Side-chain requirements of a nanobody against a Chryseobacterium sorting domain protein

The target was a T9SS type A sorting domain-containing protein from Chryseobacterium arthrosphaerae. The site lay mainly on the strands and loops of its C-terminal region, where nonpolar side chains sat among charged ones.

Target sequence: MTERLALVLNNKIKVFASVAGTFGNAILPVAAGTPGRPVSIAHFHGTSDSTIGYSNNNFGNSVDQMISYWKNNNSSNNTPVHTLLPDTANDGFTVDHYRYTSPSNNSVIELYKVNNANHVWLTSQNDISYTQKIWEFFTQNSSNLSVSDVLVKDKGFSVYPVPAKDFITLSFPKNYSSIDLAIYDLTGKLVLSERIQLKNNADYSIDLKSAGLSKGTYLLSVKNDHNPEPVTKKIIIN

The binder was a nanobody of 113 residues, numbered here sequentially rather than by an antibody scheme.

Starting sequence: EVQLVESGGGVVQPGGSLRLSCVASRIDYRIYAAAWYRQTPGNQRDWLATIIGLTVTFYADSVKGRFTVSRDNAKNTVYLQMNSLRPEDTALYYCRDEIDDYWGQGTLVTVSS

Predicted starting complex, target first:
Amino acid sequence: MTERLALVLNNKIKVFASVAGTFGNAILPVAAGTPGRPVSIAHFHGTSDSTIGYSNNNFGNSVDQMISYWKNNNSSNNTPVHTLLPDTANDGFTVDHYRYTSPSNNSVIELYKVNNANHVWLTSQNDISYTQKIWEFFTQNSSNLSVSDVLVKDKGFSVYPVPAKDFITLSFPKNYSSIDLAIYDLTGKLVLSERIQLKNNADYSIDLKSAGLSKGTYLLSVKNDHNPEPVTKKIIIN
Amino acid sequence: EVQLVESGGGVVQPGGSLRLSCVASRIDYRIYAAAWYRQTPGNQRDWLATIIGLTVTFYADSVKGRFTVSRDNAKNTVYLQMNSLRPEDTALYYCRDEIDDYWGQGTLVTVSS
């Protein structure tokens, strides 16, 4: 596989990576999604690539044209931070790294220009590993989300505080209308069961004393009317 | 730092059975609630079954009556017993820890004659 595109979506920034890939006019709008939305991208390309040429090719834009497109889309600084990476391997390659940031958003554009390389995937035997750099890039740029985006990733609901003392609050997406709530101990014994009508409310609070819940760790499970899959979360009562 | 490890996948004929297993990579991590999913080549990951504790189970309609999720507390292992397998059950099967949202790499099940 000579071309790889990975896309991570959130409410604010798309993040993806490209190895020896190029964009035609039809692909750029799809990859960007909403026009003007910032996109973080890492691109890796050999300067001697005879399959998809760095400066000229029959399949789409040059690397420089692609970088210029993303710089404009992201409102990036004109001048990148440029580093010649350490040449630690006897592979005949050198790597120039370019990093563009934006003064107005958290997007990052990185180019790994691999001098003298053809259409190849660099590994741990080279100066860089593409797989490792892609992983680092996703980790670094996915973690640029706000602290409020650290809530549980299930797309269901949030529960807080954890641990709790007197009450817990469940926070739901606005499109929920009714739910079935259950609390189990760690063996699966039912401790609380309620059917709740949310209507236009996004939050529901449980008074732990009134519910008769003692100190310990519990499993809170929620089902809505439209999804037979329960969403289960840990709660801790102090 | 915890990964789930699925096993028991393979090739089976229609009408056959398989049992999948799921364990944690660390022996000190206990699984208290888990779910099984499958993913077909169309990239849709489908929920199949959930177990909470030892006895509380939920099933998707597509597998109810054919699949059984269970948990062995002593072995800290989650099972999916799959019976009466059909060609449409061919997928990559994943185990998920419901508490801390750990996943496995999946085990491939192929149902073909």

Every structure and binding effect described here was computed rather than measured. Each design carried one substitution and was compared with the parent sequence, meaning the best design up to that point.

In the starting complex, binder Y32 in CDR1 lay against target L186 and L219, while CDR2 stretched from the target's L186 to G188 loop across to P230. Framework residues Y37 and W47 met the target loop running from P228 to P230, and I99 in CDR3 rested on target L219 and K234.

Bearing the V56->T substitution in CDR2, the binder was predicted to hold the target with about the same strength. Valine had rested on target Y184 and G188. In a shifted pose, the similarly shaped threonine kept the Y184 contact and formed a hydrogen bond to the G188 backbone, which perhaps only repaid the cost of removing its hydroxyl from water. The parent sequence was retained.

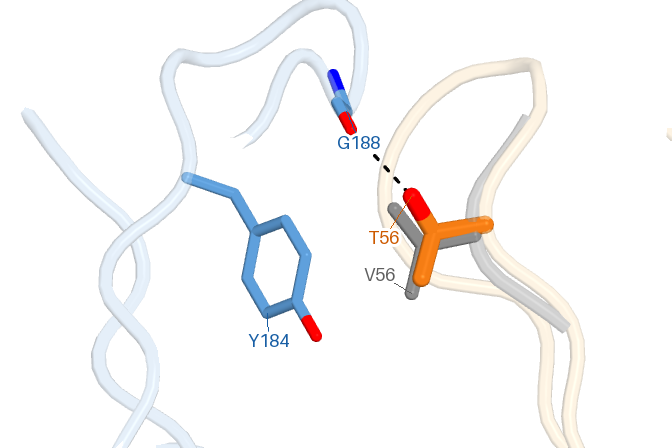
V56->T beside target Y184 and G188, with the old side chain in gray, the new one in orange and target residues in blue. Dashes in these pictures mark polar contacts in a single prediction; a bond that most other predictions lack is treated as absent in the text.

Modelled binding after I99->T in CDR3 moved neither appreciably up nor down. Isoleucine had touched target L219 and K234, whereas threonine reached only K234 as the pose shifted. A smaller branched residue evidently sufficed in this setting, but the parent kept I99.

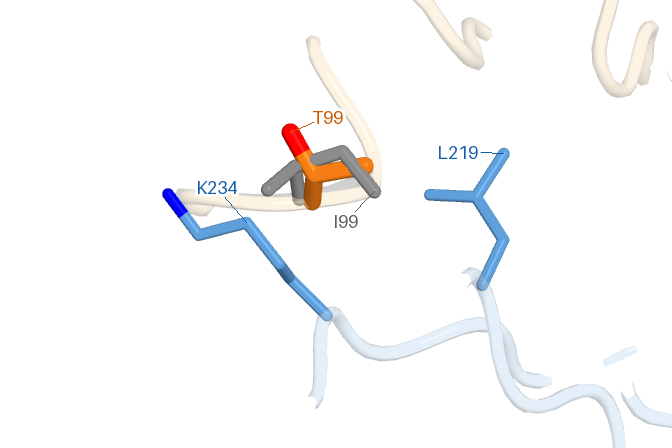
I99->T with target L219 and K234.

In the A33->Q variant, predicted recognition of the target was far poorer than in the parent. This CDR1 alanine had only grazed target T232, and the glutamine variant could not be placed with confidence. A long polar side chain probably lacked room there, and the substitution was dropped.

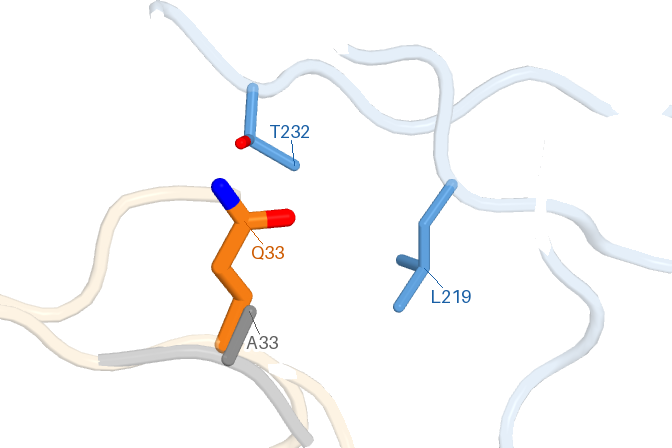
A33->Q laid onto the parent pose, near target L219 and T232.

The result for F58->E in CDR2 was a large deterioration in predicted binding. The phenylalanine ring had lain against target K223 and P230, and no reliable pose emerged without it. Although glutamate might in principle pair with the lysine, the loss suggested that this patch needed a broad nonpolar face. F58 was kept.

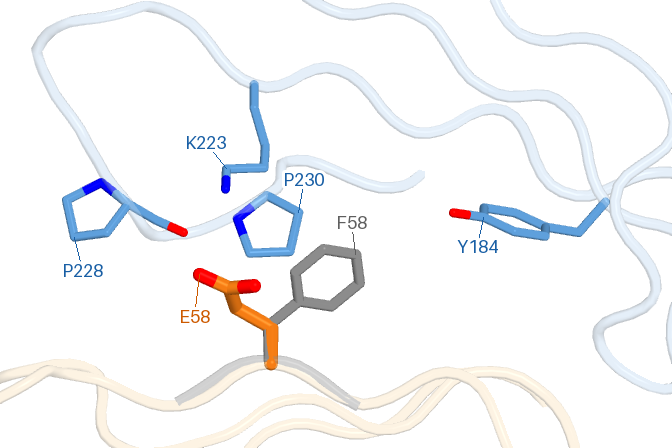
F58->E laid onto the parent pose, among target Y184, K223, P228 and P230.

Following I52->K, also in CDR2, the complex was predicted to be much less stable. Isoleucine had nestled among target Y184, L219 and T232, while the lysine variant had no well-defined placement. Lysine probably fitted this largely nonpolar spot poorly in both shape and charge, and it was discarded.

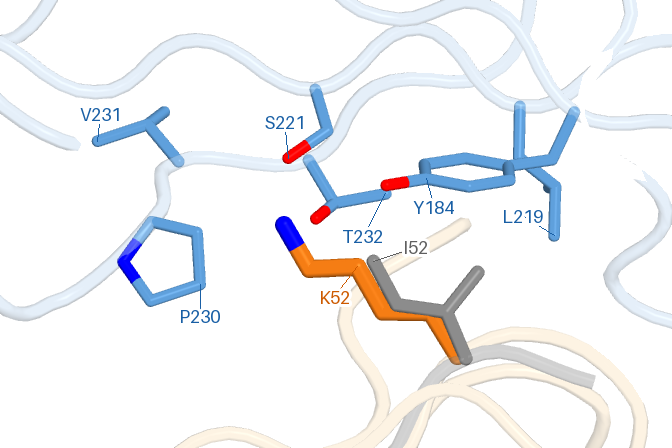
I52->K laid onto the parent pose, with target Y184, L219 and T232 among its neighbours.

For the G53->P variant, the computed affinity declined. This CDR2 glycine had lightly brushed target L186, T187, G188 and L219, and the position of the proline variant was uncertain. Proline restricts the backbone and adds a ring, either of which could have disturbed such a close approach. The parent was unchanged.

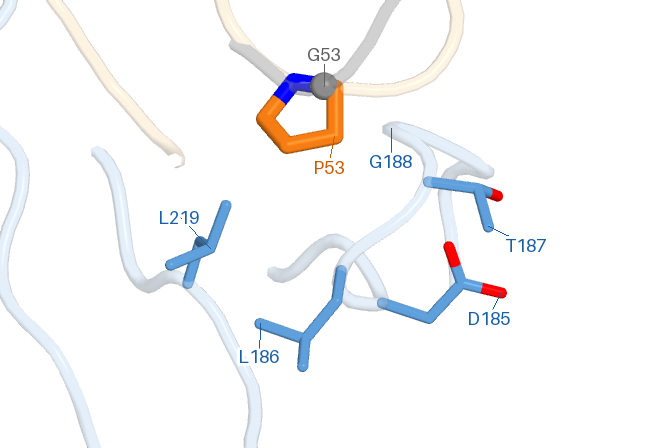
G53->P laid onto the parent pose, beside target D185 to G188 and L219.

Bearing the E98->T substitution in CDR3, the binder was predicted to bind much more strongly. Glutamate had made only glancing contact with target P230 and T232, and threonine merely skimmed T232. The pose shifted, however, and binder R96 gained a salt bridge to target E229. The benefit therefore seemed indirect, with removal of a nearby negative charge allowing that pair to form. This design became the parent sequence.

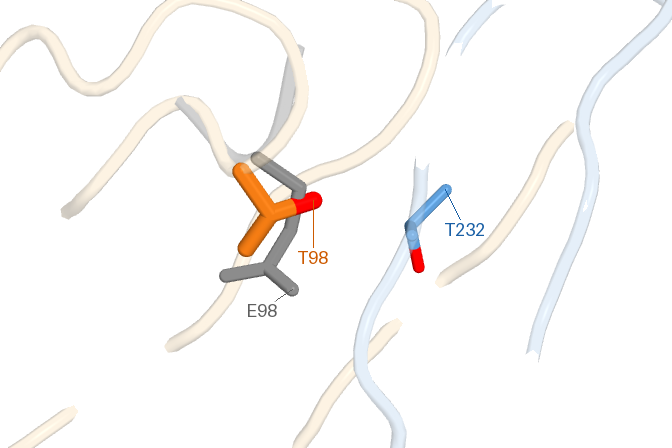
E98->T beside target T232.

Relative to this new parent, modelled binding after Y32->A in CDR1 moved downward. Tyrosine had spanned target L186 and L219, but alanine touched only L219 in an altered pose. A methyl group presumably covered too little of this leucine surface, and Y32 was retained.

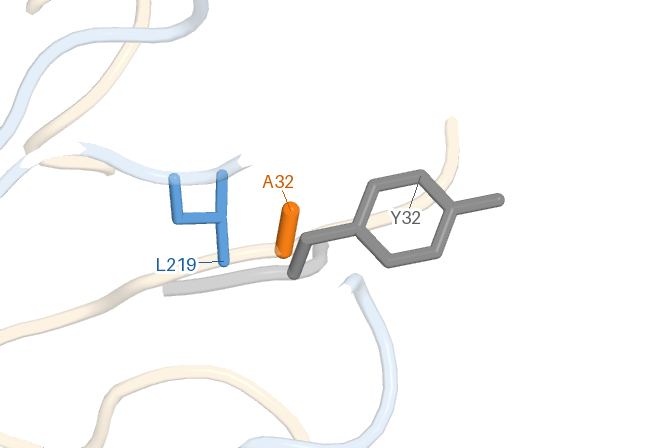
Y32->A beside target L219.

In the G53->A variant, predicted recognition improved over the parent. Where glycine had only brushed the target, the alanine methyl settled against L186. As the pose adjusted, binder Y32 gained contact with target K234 and binder A33 with target T232, although the backbone hydrogen bond between binder L54 and target T187 was lost. The closer packing apparently outweighed that loss, and the design carrying both A53 and T98 became the parent.

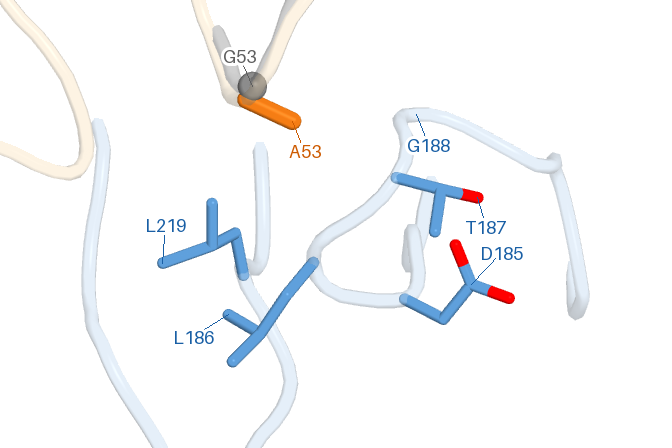
G53->A beside target D185 to G188 and L219.

The consequence of R96->S in CDR3 was a deterioration in predicted binding. Arginine had supplied the salt bridge to target E229, whereas the short, neutral serine made no lasting contact and the pose moved. This supported the view that the charge pair contributed to the interface, and R96 stayed.

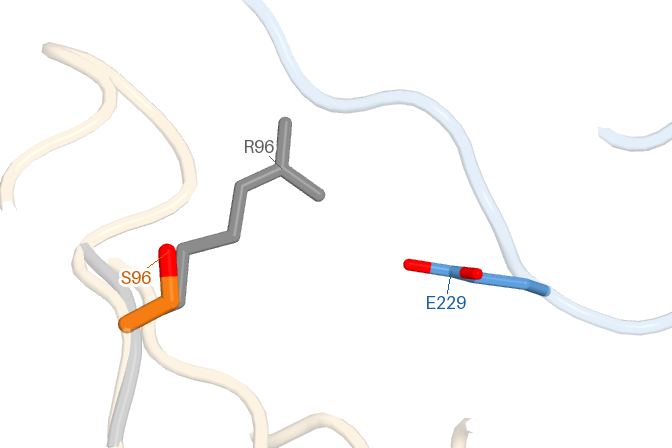
R96->S with target E229.

Following T98->E, which restored the original CDR3 residue while keeping A53, the modelled complex was less stable. Threonine had barely reached target T232. Glutamate instead lay close to the like charge of target E229, the pose shifted, and the salt bridge from binder R96 disappeared. Position 98 thus appeared to matter through its charge more than its packing, and threonine was kept.

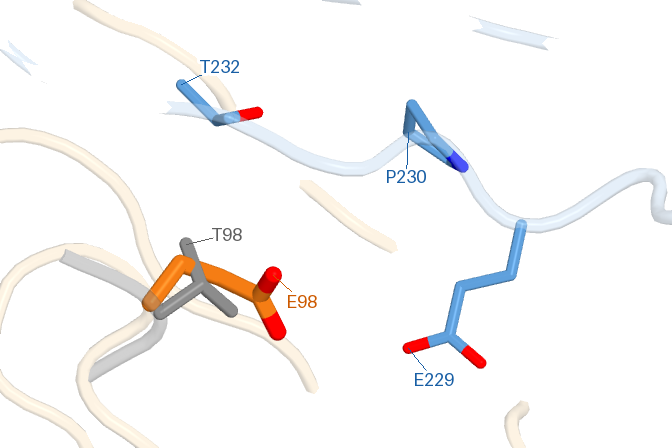
T98->E near target E229, P230 and T232.

For the I99->S variant, the predicted affinity declined. In the current parent, isoleucine lay along target T232, K233 and K234, while serine only grazed T232 and K234. In the shifted pose, binder D100 gained a salt bridge to K234, but binder Y32 lost its contact with that lysine. Threonine had been tolerated in the starting sequence, so serine may have offered too little bulk, although the parents differed. I99 remained.

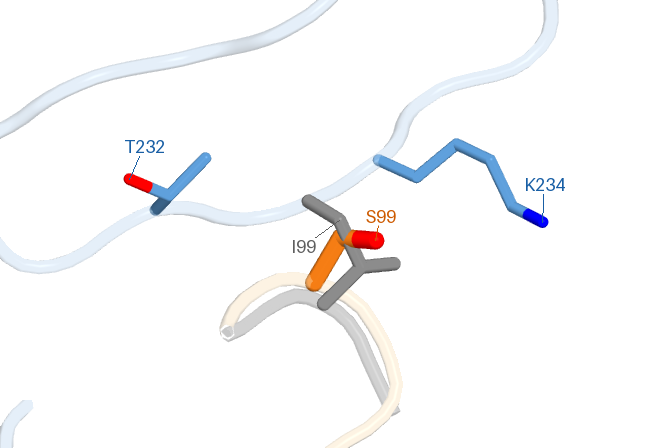
I99->S beside target T232 and K234.

Bearing the A53->I substitution, the binder was expected to bind far less strongly. Alanine had rested on target L186, and isoleucine extended to T187, G188 and L219 as well. Yet the pose changed, separating binder Y32 from target L219 and K234, and binder A33 from target T232. The larger side chain seemed to act as a wedge that lifted CDR1 away, and it was not adopted.

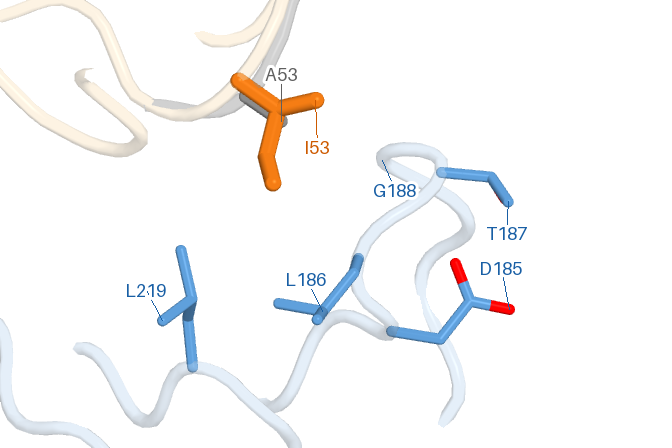
A53->I beside target D185 to G188 and L219.

Modelled binding after I52->T moved sharply downward. Isoleucine had been seated on target L219 and T232, and the threonine variant yielded no dependable pose. Threonine preserved the branching but was smaller and more polar. Taken with the lysine result, this suggested a need for nonpolar bulk, and I52 was retained.

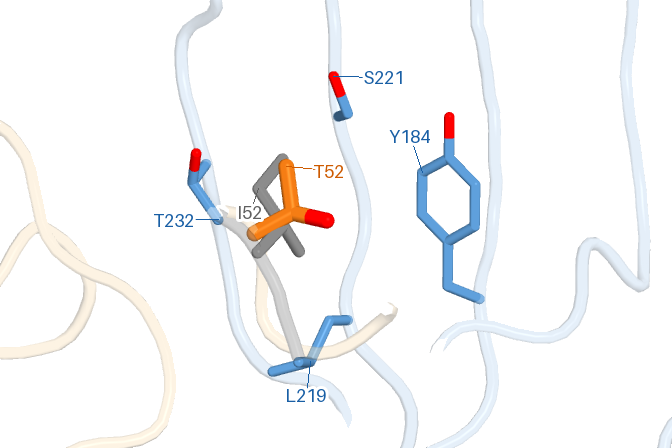
I52->T laid onto the parent pose, among target Y184, L219, S221 and T232.

In the I99->W variant, predicted recognition was far poorer than in the parent. Tryptophan kept the contact with target K234 but left T232 and K233 for L186, T217 and L219. The pose shifted, with binder Y32 losing L219 and K234 and binder A33 losing T232. The large ring probably competed for the surface that Y32 had occupied, and the substitution was set aside.

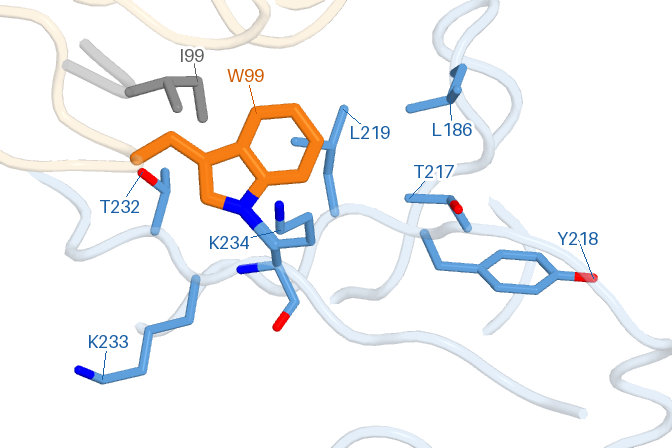
I99->W among target L186, T217 to L219 and T232 to K234.

The best design overall carried E98->T and G53->A. It was predicted to bind far better than the starting nanobody, with moderate confidence in its modelled interface.

Final sequence: EVQLVESGGGVVQPGGSLRLSCVASRIDYRIYAAAWYRQTPGNQRDWLATIIALTVTFYADSVKGRFTVSRDNAKNTVYLQMNSLRPEDTALYYCRDTIDDYWGQGTLVTVSS

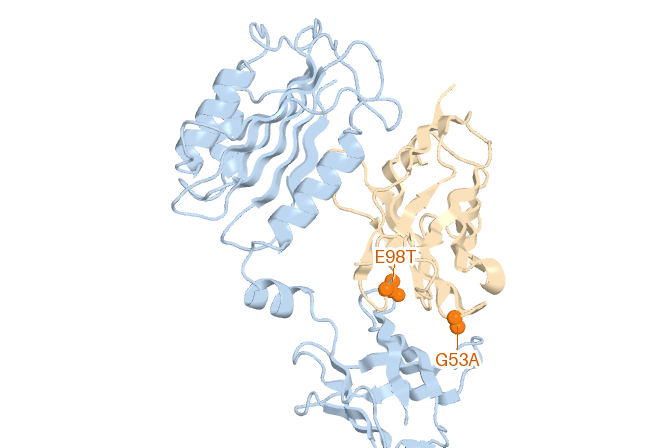
The final complex, with the target in pale blue, the binder in pale orange and the side chains that differ from the start as orange spheres.

Taken together, the predictions favored close, largely nonpolar packing supported by a salt bridge. On the binder, they favored isoleucine at 52 against target L219 and T232, tyrosine at 32 over target L186, L219 and K234, and phenylalanine at 58 against target K223 and P230. Alanine suited the apparently tight positions 33 and 53, a medium-sized branched residue suited 99, and position 56 accepted valine or threonine. Target E229 was best met by arginine at 96 with a neutral threonine at 98. Binder Y37, W47 and T50 also contacted the target loop around E229 but were never varied.

The predictions disfavored a negative charge at 98, charged or polar replacements at 52 and 58, proline at 53, and very short side chains at 32, 96 and 99. They also disfavored excess bulk at 33, 53 and 99, since at the last two positions new local contacts came at the expense of those made by CDR1.